The target is a DUF1566 domain-containing protein from Betaproteobacteria.

Target sequence: MTARESIISQLAEGEVYIGSITNADGAGHHVILLPGDVEKTWTEAMKWAKEAGGDLPNRVEQALLYANHSDRFKKDWYWSNQKDEDGFAWYQYFLNGSQSGISQYYRLRAVAVRRLPIQ

Starting nanobody binder, numbered sequentially along its chain: EVQLVESGGGLVQPGGSLRLSCAASGFTIRKDIMSWVRQAPGKGLEWIGRIWPEGSTKYNPSLQSLVTISRDNSKNTLYLQMNSLRAEDTATYYCARAEGPEFSHDYWGQGTTVTVSS

Predicted starting complex, target first:
Amino acid sequence: MTARESIISQLAEGEVYIGSITNADGAGHHVILLPGDVEKTWTEAMKWAKEAGGDLPNRVEQALLYANHSDRFKKDWYWSNQKDEDGFAWYQYFLNGSQSGISQYYRLRAVAVRRLPIQ
Amino acid sequence: EVQLVESGGGLVQPGGSLRLSCAASGFTIRKDIMSWVRQAPGKGLEWIGRIWPEGSTKYNPSLQSLVTISRDNSKNTLYLQMNSLRAEDTATYYCARAEGPEFSHDYWGQGTTVTVSS
């Protein structure tokens, strides 16, 4: 049984296996999409995702979600877990995959992911 | 202090075009959602459209073919291009900054008046 097959067999209801990301140093992780699609400010979204057992996607994970799984998302603006050096929070527009920073007080959409290390 | 100053209004003949400008100071328009809104004489406010930091726009469907919103981040300036103007486009045009979770507008310009007449 492959690592992918093992992960898929153990997914909770509503979870989706998205894929994996391997960094240049060989380290990486599997990305699992958790159920839920909510509208929140950035701080609220970060808390919500943690309480759901995961995290907001980082910008690389958002690119993967857009490129390979865009049909699972509304064509709307979604928070990432990253801020720029000036304190603006990054988001991705899932209509076209564009990413930018915005003031954290806007209410945007959010989804949660969890990560499993690649051994 | 946040300020928004519209310009470029005036008298134009039907079928003509205008580009309105909105110079912003006291904040960076690149990181906020900006809107154009208009008010015809004796009428309520009518939303024209919004622009997001990544450059996407949404327009009032009734105006979508006639207007284009853009900005120049180096000049901290928002633009409204209007084409094929009609008498019913006579209005005061405002730029505004959206704020808060509901996209309400917290800062407005004084407006620039466009009159479409022969």

All structures and binding changes here are computed predictions rather than measurements.

## Variant 1: I33Y

Problem: Is the I33Y variant a weaker or stronger partner for the target?

Solution: Far weaker, the prediction says. In the binder's CDR1 loop, I33 rests against target I102 and Y106, and its backbone hydrogen-bonds to Y106. With tyrosine, no reliable bound arrangement emerges, perhaps because the ring is too bulky for this space.

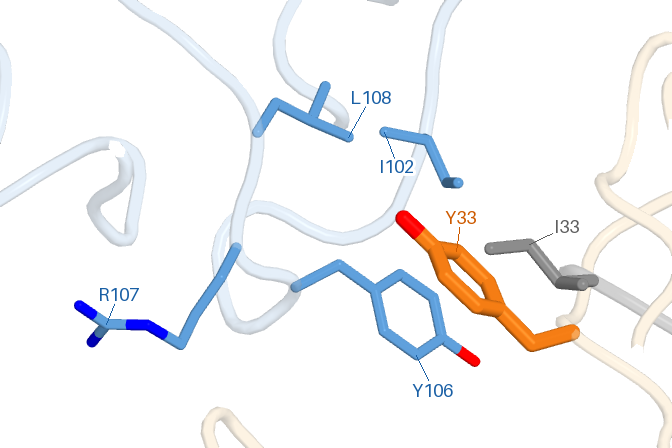
I33Y near target I102 and Y106, with the old side chain gray, the new one orange and target residues blue. The close-ups each come from a single predicted structure, whose polar contacts are dashed; the text counts only contacts that most of the models share.

## Variant 2: E54M

Problem: Does E54M give the target a stronger partner than the running best?

Solution: No, a far weaker one is predicted. In CDR2, E54 hydrogen-bonds to target W77 and Y91 and lies against Y91, Y93 and S98. The methionine variant cannot be placed with confidence. Methionine offers length but no carboxylate, which suggests that the polar bonds matter.

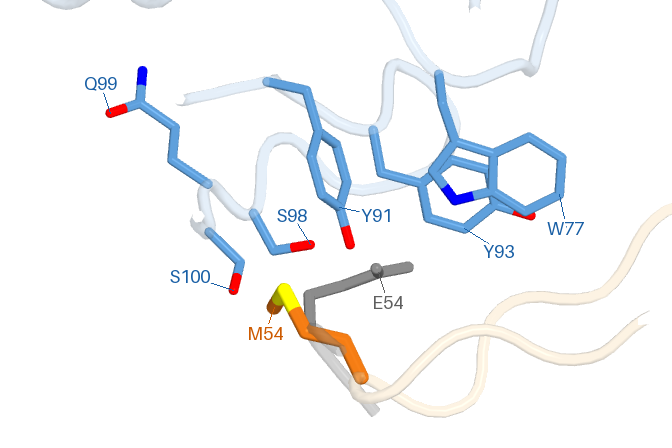
E54M among target W77, Y91, Y93 and S98.

## Variant 3: S56M

Problem: What would you expect if S56M were applied to the binder?

Solution: Expect weaker binding. The small CDR2 residue S56 sits against target Y93, and methionine leaves the binding mode uncertain. A long, nonpolar side chain may fit poorly beside that ring.

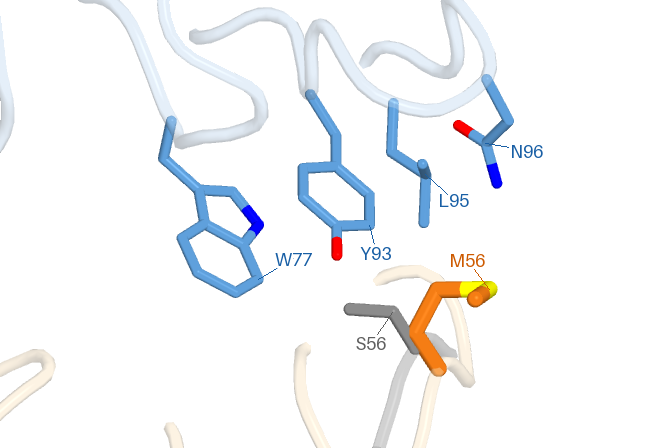
S56M near target W77 and Y93.

## Variant 4: K58Y

Problem: True or false: K58Y would boost the binder's affinity for the target.

Solution: True, predicted affinity goes up. Both lysine and tyrosine at this CDR2 position contact target W77, but an aromatic ring plausibly suits the tryptophan better than a flexible, charged chain. Binder W52 also gains contacts with target I102 and L108. K58Y is carried forward.

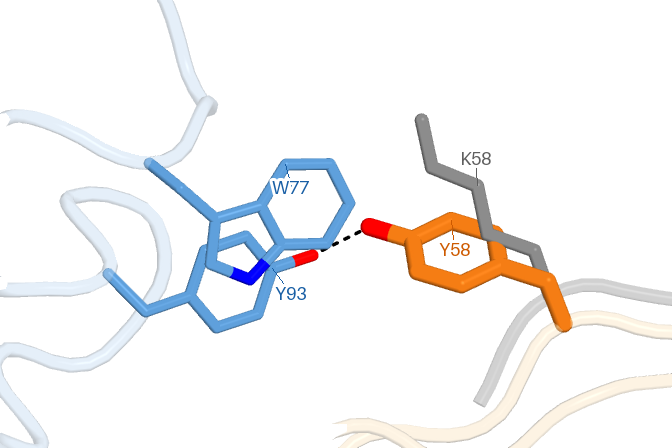
K58Y beside target W77 and Y93.

## Variant 5: P53Y

Problem: Is the P53Y variant worse at binding than the running best?

Solution: Yes, it is predicted to be far worse. P53, in CDR2, nestles against target Y91 and I102, whereas tyrosine yields no dependable complex. It probably crowds the site, and it also removes proline's constraint on the loop.

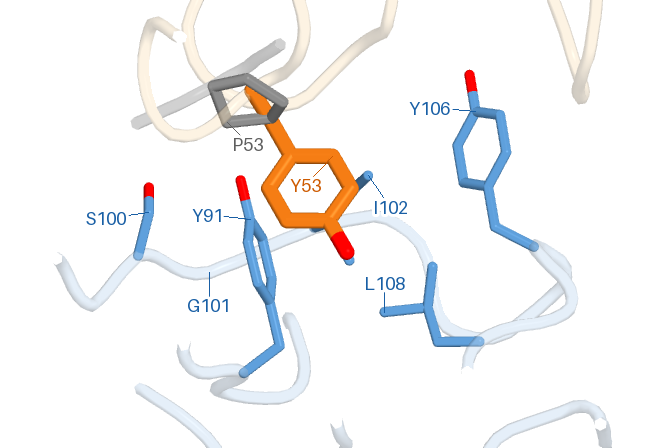
P53Y laid onto the earlier design's pose, near target Y91 and I102.

## Variant 6: P53A

Problem: Is the P53A variant a weaker or stronger partner for the target?

Solution: Far weaker, as modelled. Proline's fit against target Y91 and I102 gives way to an uncertain placement. Alanine is too small to crowd the site, so proline's own packing or rigidity seems to be needed.

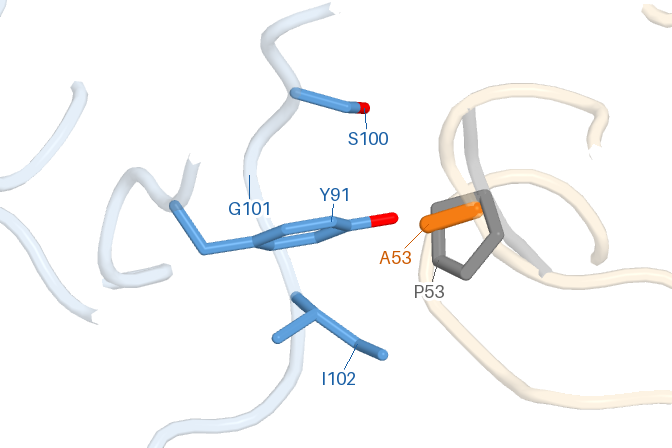
P53A near target Y91 and I102.

## Variant 7: G100E

Problem: Does G100E give the target a stronger partner than the running best?

Solution: No, a roughly equivalent one is predicted. In CDR3, G100 only grazes target Y105 and Y106, and glutamate finds no lasting contact. Binder K31 and D32 gain hydrogen bonds to target S103, and D32 meets target Y106, but binder P101 leaves target R107. These changes may cancel out, and glycine stays.

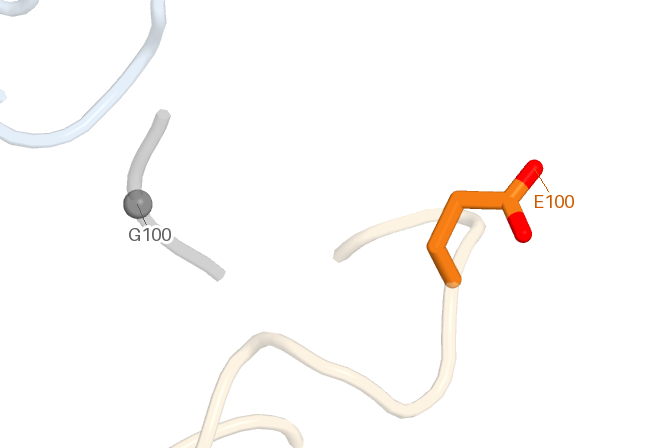
G100E with the old binder laid onto the new pose and no target residue close enough to draw.

## Variant 8: G100L

Problem: What would you expect if G100L were applied to the binder?

Solution: Expect roughly unchanged binding. Leucine merely brushes target Y106, so it probably buries little of its nonpolar surface. That tyrosine gains a contact with binder D32 and loses one with binder F103. The mutation is not kept.

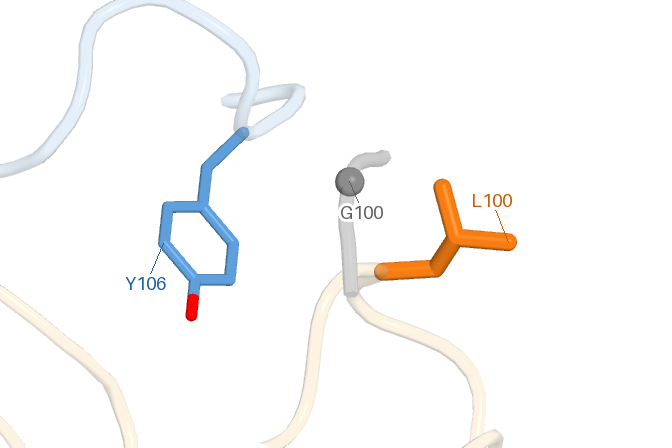
G100L near target Y106, with the old binder laid onto the new pose.

## Variant 9: W52F

Problem: True or false: W52F would boost the binder's affinity.

Solution: False; predicted affinity goes down. W52, in CDR2, spans target W77, Y91, I102 and L108, while phenylalanine reaches only W77. A single ring appears too small to cover this hydrophobic patch.

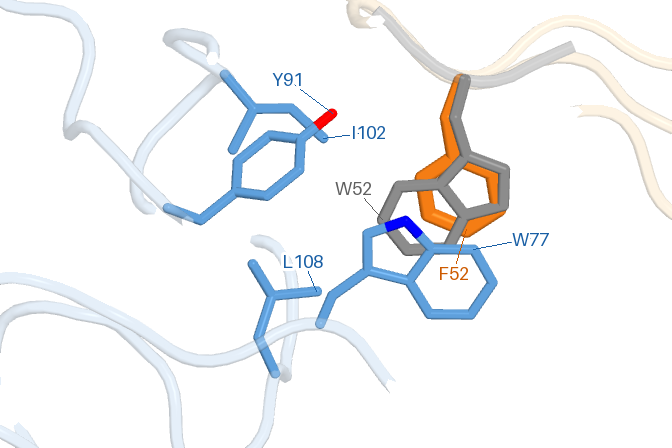
W52F among target W77, Y91, I102 and L108.

## Variant 10: P53N

Problem: Is the P53N variant worse at binding than the running best?

Solution: Yes, it is modelled as worse. Asparagine keeps proline's contact with target I102 and hydrogen-bonds to Y91 and the G101 backbone, but the binder shifts. Its R30 gains a salt bridge to target D86 and contact with F88, and its D32 bonds to target S103. Meanwhile, binder K31 loses its salt bridge to target D84, and binder W52 leaves target I102 and L108. The losses apparently outweigh the gains.

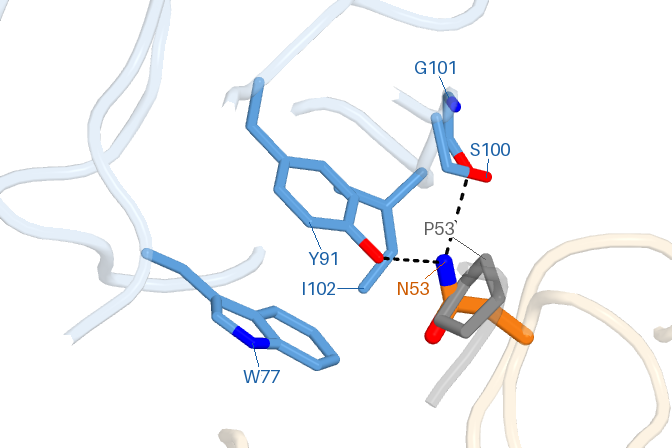
P53N near target Y91, G101 and I102.

## Variant 11: P53T

Problem: Is the P53T variant a weaker or stronger partner for the target?

Solution: Far weaker, by prediction. Threonine is close to proline in size, yet gives no convincing fit against target Y91 and I102. With large, small and polar replacements all faring worse, proline's ring shape and backbone restraint are the likely requirements.

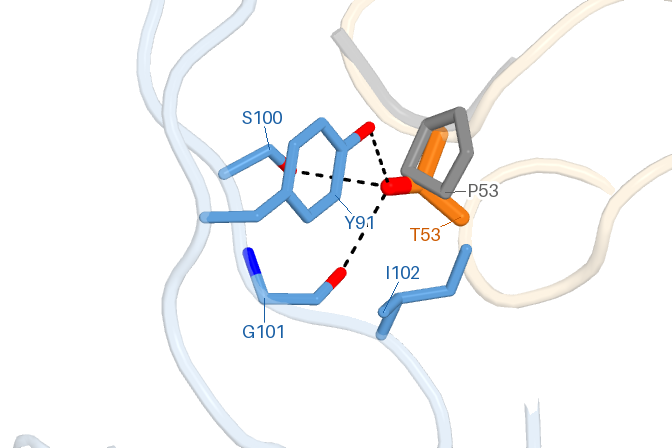
P53T near target Y91 and I102.

## Variant 12: W52L

Problem: Does W52L give the target a stronger partner than the running best?

Solution: No, the computed binding is far weaker. Tryptophan bridges target W77, Y91, I102 and L108, while the leucine variant has no clear docking position. As with phenylalanine, being hydrophobic seems insufficient without tryptophan's breadth.

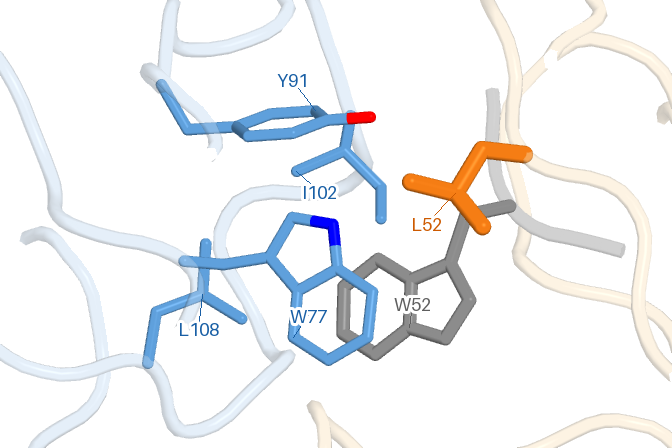
W52L among target W77, Y91, I102 and L108.

## Variant 13: R30S

Problem: What would you expect if R30S were applied to the binder?

Solution: Expect stronger binding. In CDR1, R30 only skims target S100 and G101, and serine just skims G101. Nearby, the binder's K31 backbone gains a hydrogen bond to target S103, and its D32 bonds to target S103 and Y105, although its F103 leaves target Y106. Removing a long, little-used side chain may let the loop settle more closely. R30S joins K58Y in the running best.

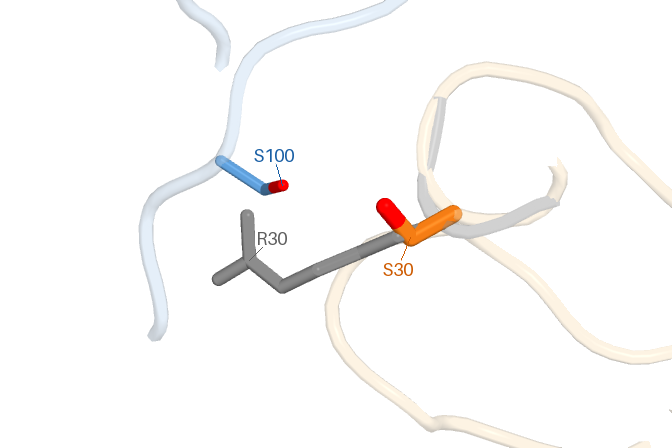
R30S beside target S100.

## Variant 14: E54D

Problem: True or false: E54D would boost the binder's affinity.

Solution: False; modelled affinity falls. Aspartate preserves the hydrogen bonds to target W77 and Y91 but loses glutamate's contacts with Y93 and S98. Taken with E54M, this suggests that the position needs both the carboxylate and the longer reach.

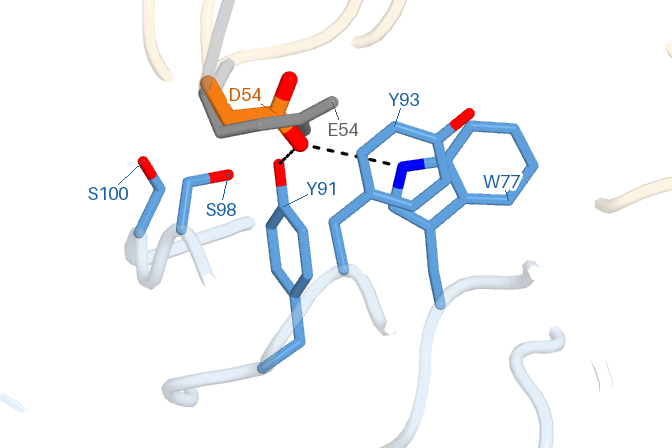
E54D among target W77, Y91, Y93 and S98.

## Variant 15: S56L

Problem: Is the S56L variant worse at binding than the running best?

Solution: Yes, predicted binding is worse. Leucine touches target Y93 as serine does, but binder E54 loses its backbone hydrogen bond to target Y91 and its contacts with Y93 and S98. A new hydrogen bond from binder R97 to target Y105 evidently does not compensate. Bulk here seems to unsettle a neighbour, which could also explain S56M.

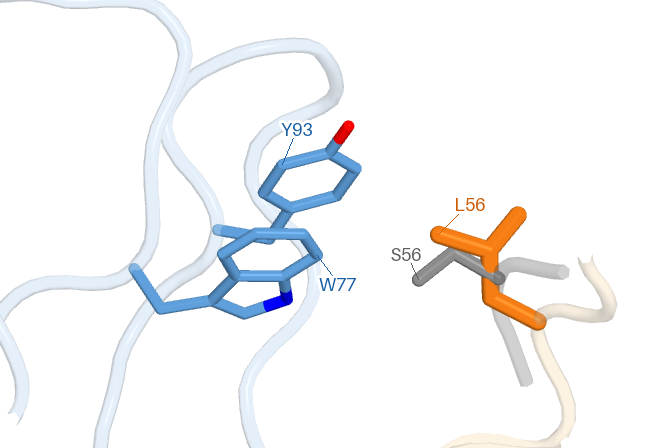
S56L near target W77 and Y93.

## Variant 16: D32Y

Problem: Is the D32Y variant a weaker or stronger partner for the target?

Solution: Far stronger, the prediction says. In CDR1, D32 hydrogen-bonds to target S103, Y105 and Y106, whereas tyrosine lies against F88 and S103. Binder K31 gives up a backbone hydrogen bond to target S103, but CDR3 engages further: its E99 bonds to target S103, its E102 forms a salt bridge with target R107, and its F103 returns to target Y106. Aromatic packing and these CDR3 contacts probably both contribute. D32Y is carried forward.

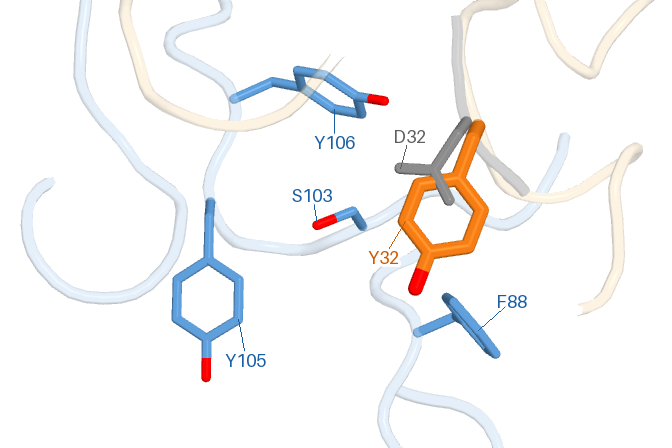
D32Y among target F88, S103, Y105 and Y106.

## Variant 17: W52L

Problem: With R30S and D32Y now present, does W52L give the target a stronger partner than the running best?

Solution: No, a weaker one is predicted. This time the complex can be modelled, but leucine touches only target W77, abandoning Y91, I102 and L108. The improved contacts elsewhere may cushion the loss without replacing tryptophan's coverage.

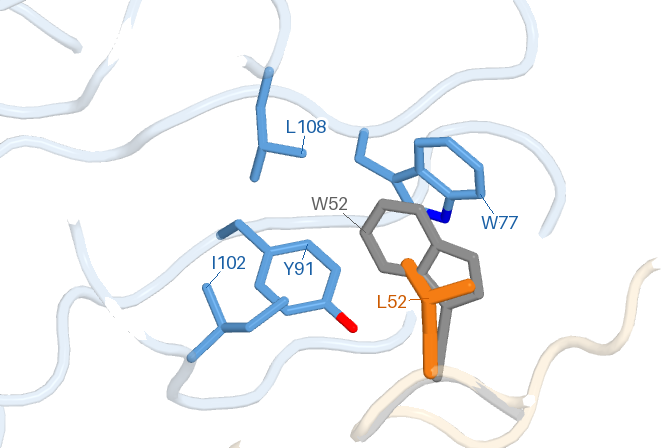
W52L near target W77, Y91, I102 and L108.

## Variant 18: K31L

Problem: What would you expect if K31L were applied to the binder?

Solution: Expect far weaker binding. At this CDR1 position, leucine retains lysine's contact with target F88 and its backbone-to-backbone hydrogen bond with S103, and adds a contact with G101. However, the salt bridge to target D84 disappears, and binder E99 disengages from target S103 and Y105. Nonpolar packing seems a poor substitute for the positive charge.

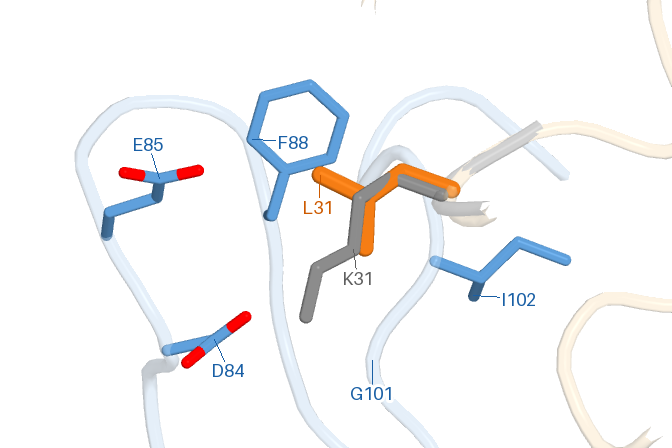
K31L near target D84, F88 and G101.

## Variant 19: G100L

Problem: True or false: G100L would boost affinity now that R30S and D32Y are present.

Solution: False; predicted affinity goes down. Like glycine, leucine hardly meets the target, but binder E99 loses its hold on target S103 and Y105, and binder P101 leaves target R107. Binder Y32 does gain contact with target Y106. A previously neutral mutation now carries a cost, possibly because the more engaged CDR3 relies on glycine's flexibility.

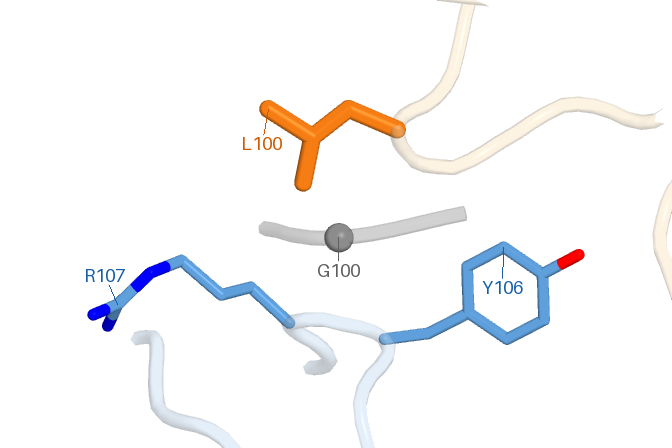
G100L near target Y106 and R107, with the old binder laid onto the new pose.

## What the target wants

The best design overall is R30S+D32Y+K58Y, predicted to bind far better than the start, with a confidently modelled interface.

Final sequence: EVQLVESGGGLVQPGGSLRLSCAASGFTISKYIMSWVRQAPGKGLEWIGRIWPEGSTYYNPSLQSLVTISRDNSKNTLYLQMNSLRAEDTATYYCARAEGPEFSHDYWGQGTTVTVSS

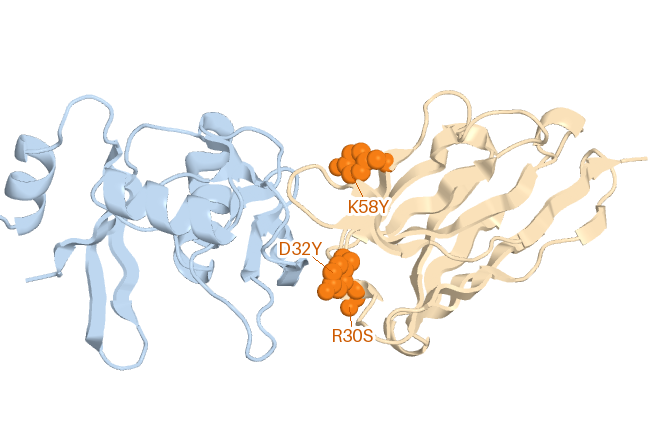
The whole final complex, with the target pale blue, the binder pale orange and the side chains of R30S+D32Y+K58Y as orange spheres.

In CDR2, the predictions favor a broad tryptophan at 52 and a rigid proline at 53 against the hydrophobic surface around target Y91 and I102. They favor glutamate at 54 for its hydrogen bonds and reach, a small serine at 56, and tyrosine at 58, which in the final model touches target W77 and hydrogen-bonds to Y93.

In CDR1, they favor a small residue at 30, a positive charge at 31 facing target D84, an aromatic ring at 32 against target F88, and isoleucine at 33. In CDR3, glycine at 100 appears to help the binder's E99, P101, E102 and F103 engage target S103 and Y105 through R107.

The predictions argue against shrinking binder W52, replacing P53, shortening or neutralizing E54, removing the charge of K31, and adding bulk at 33, at 56 or, once CDR3 is engaged, at 100.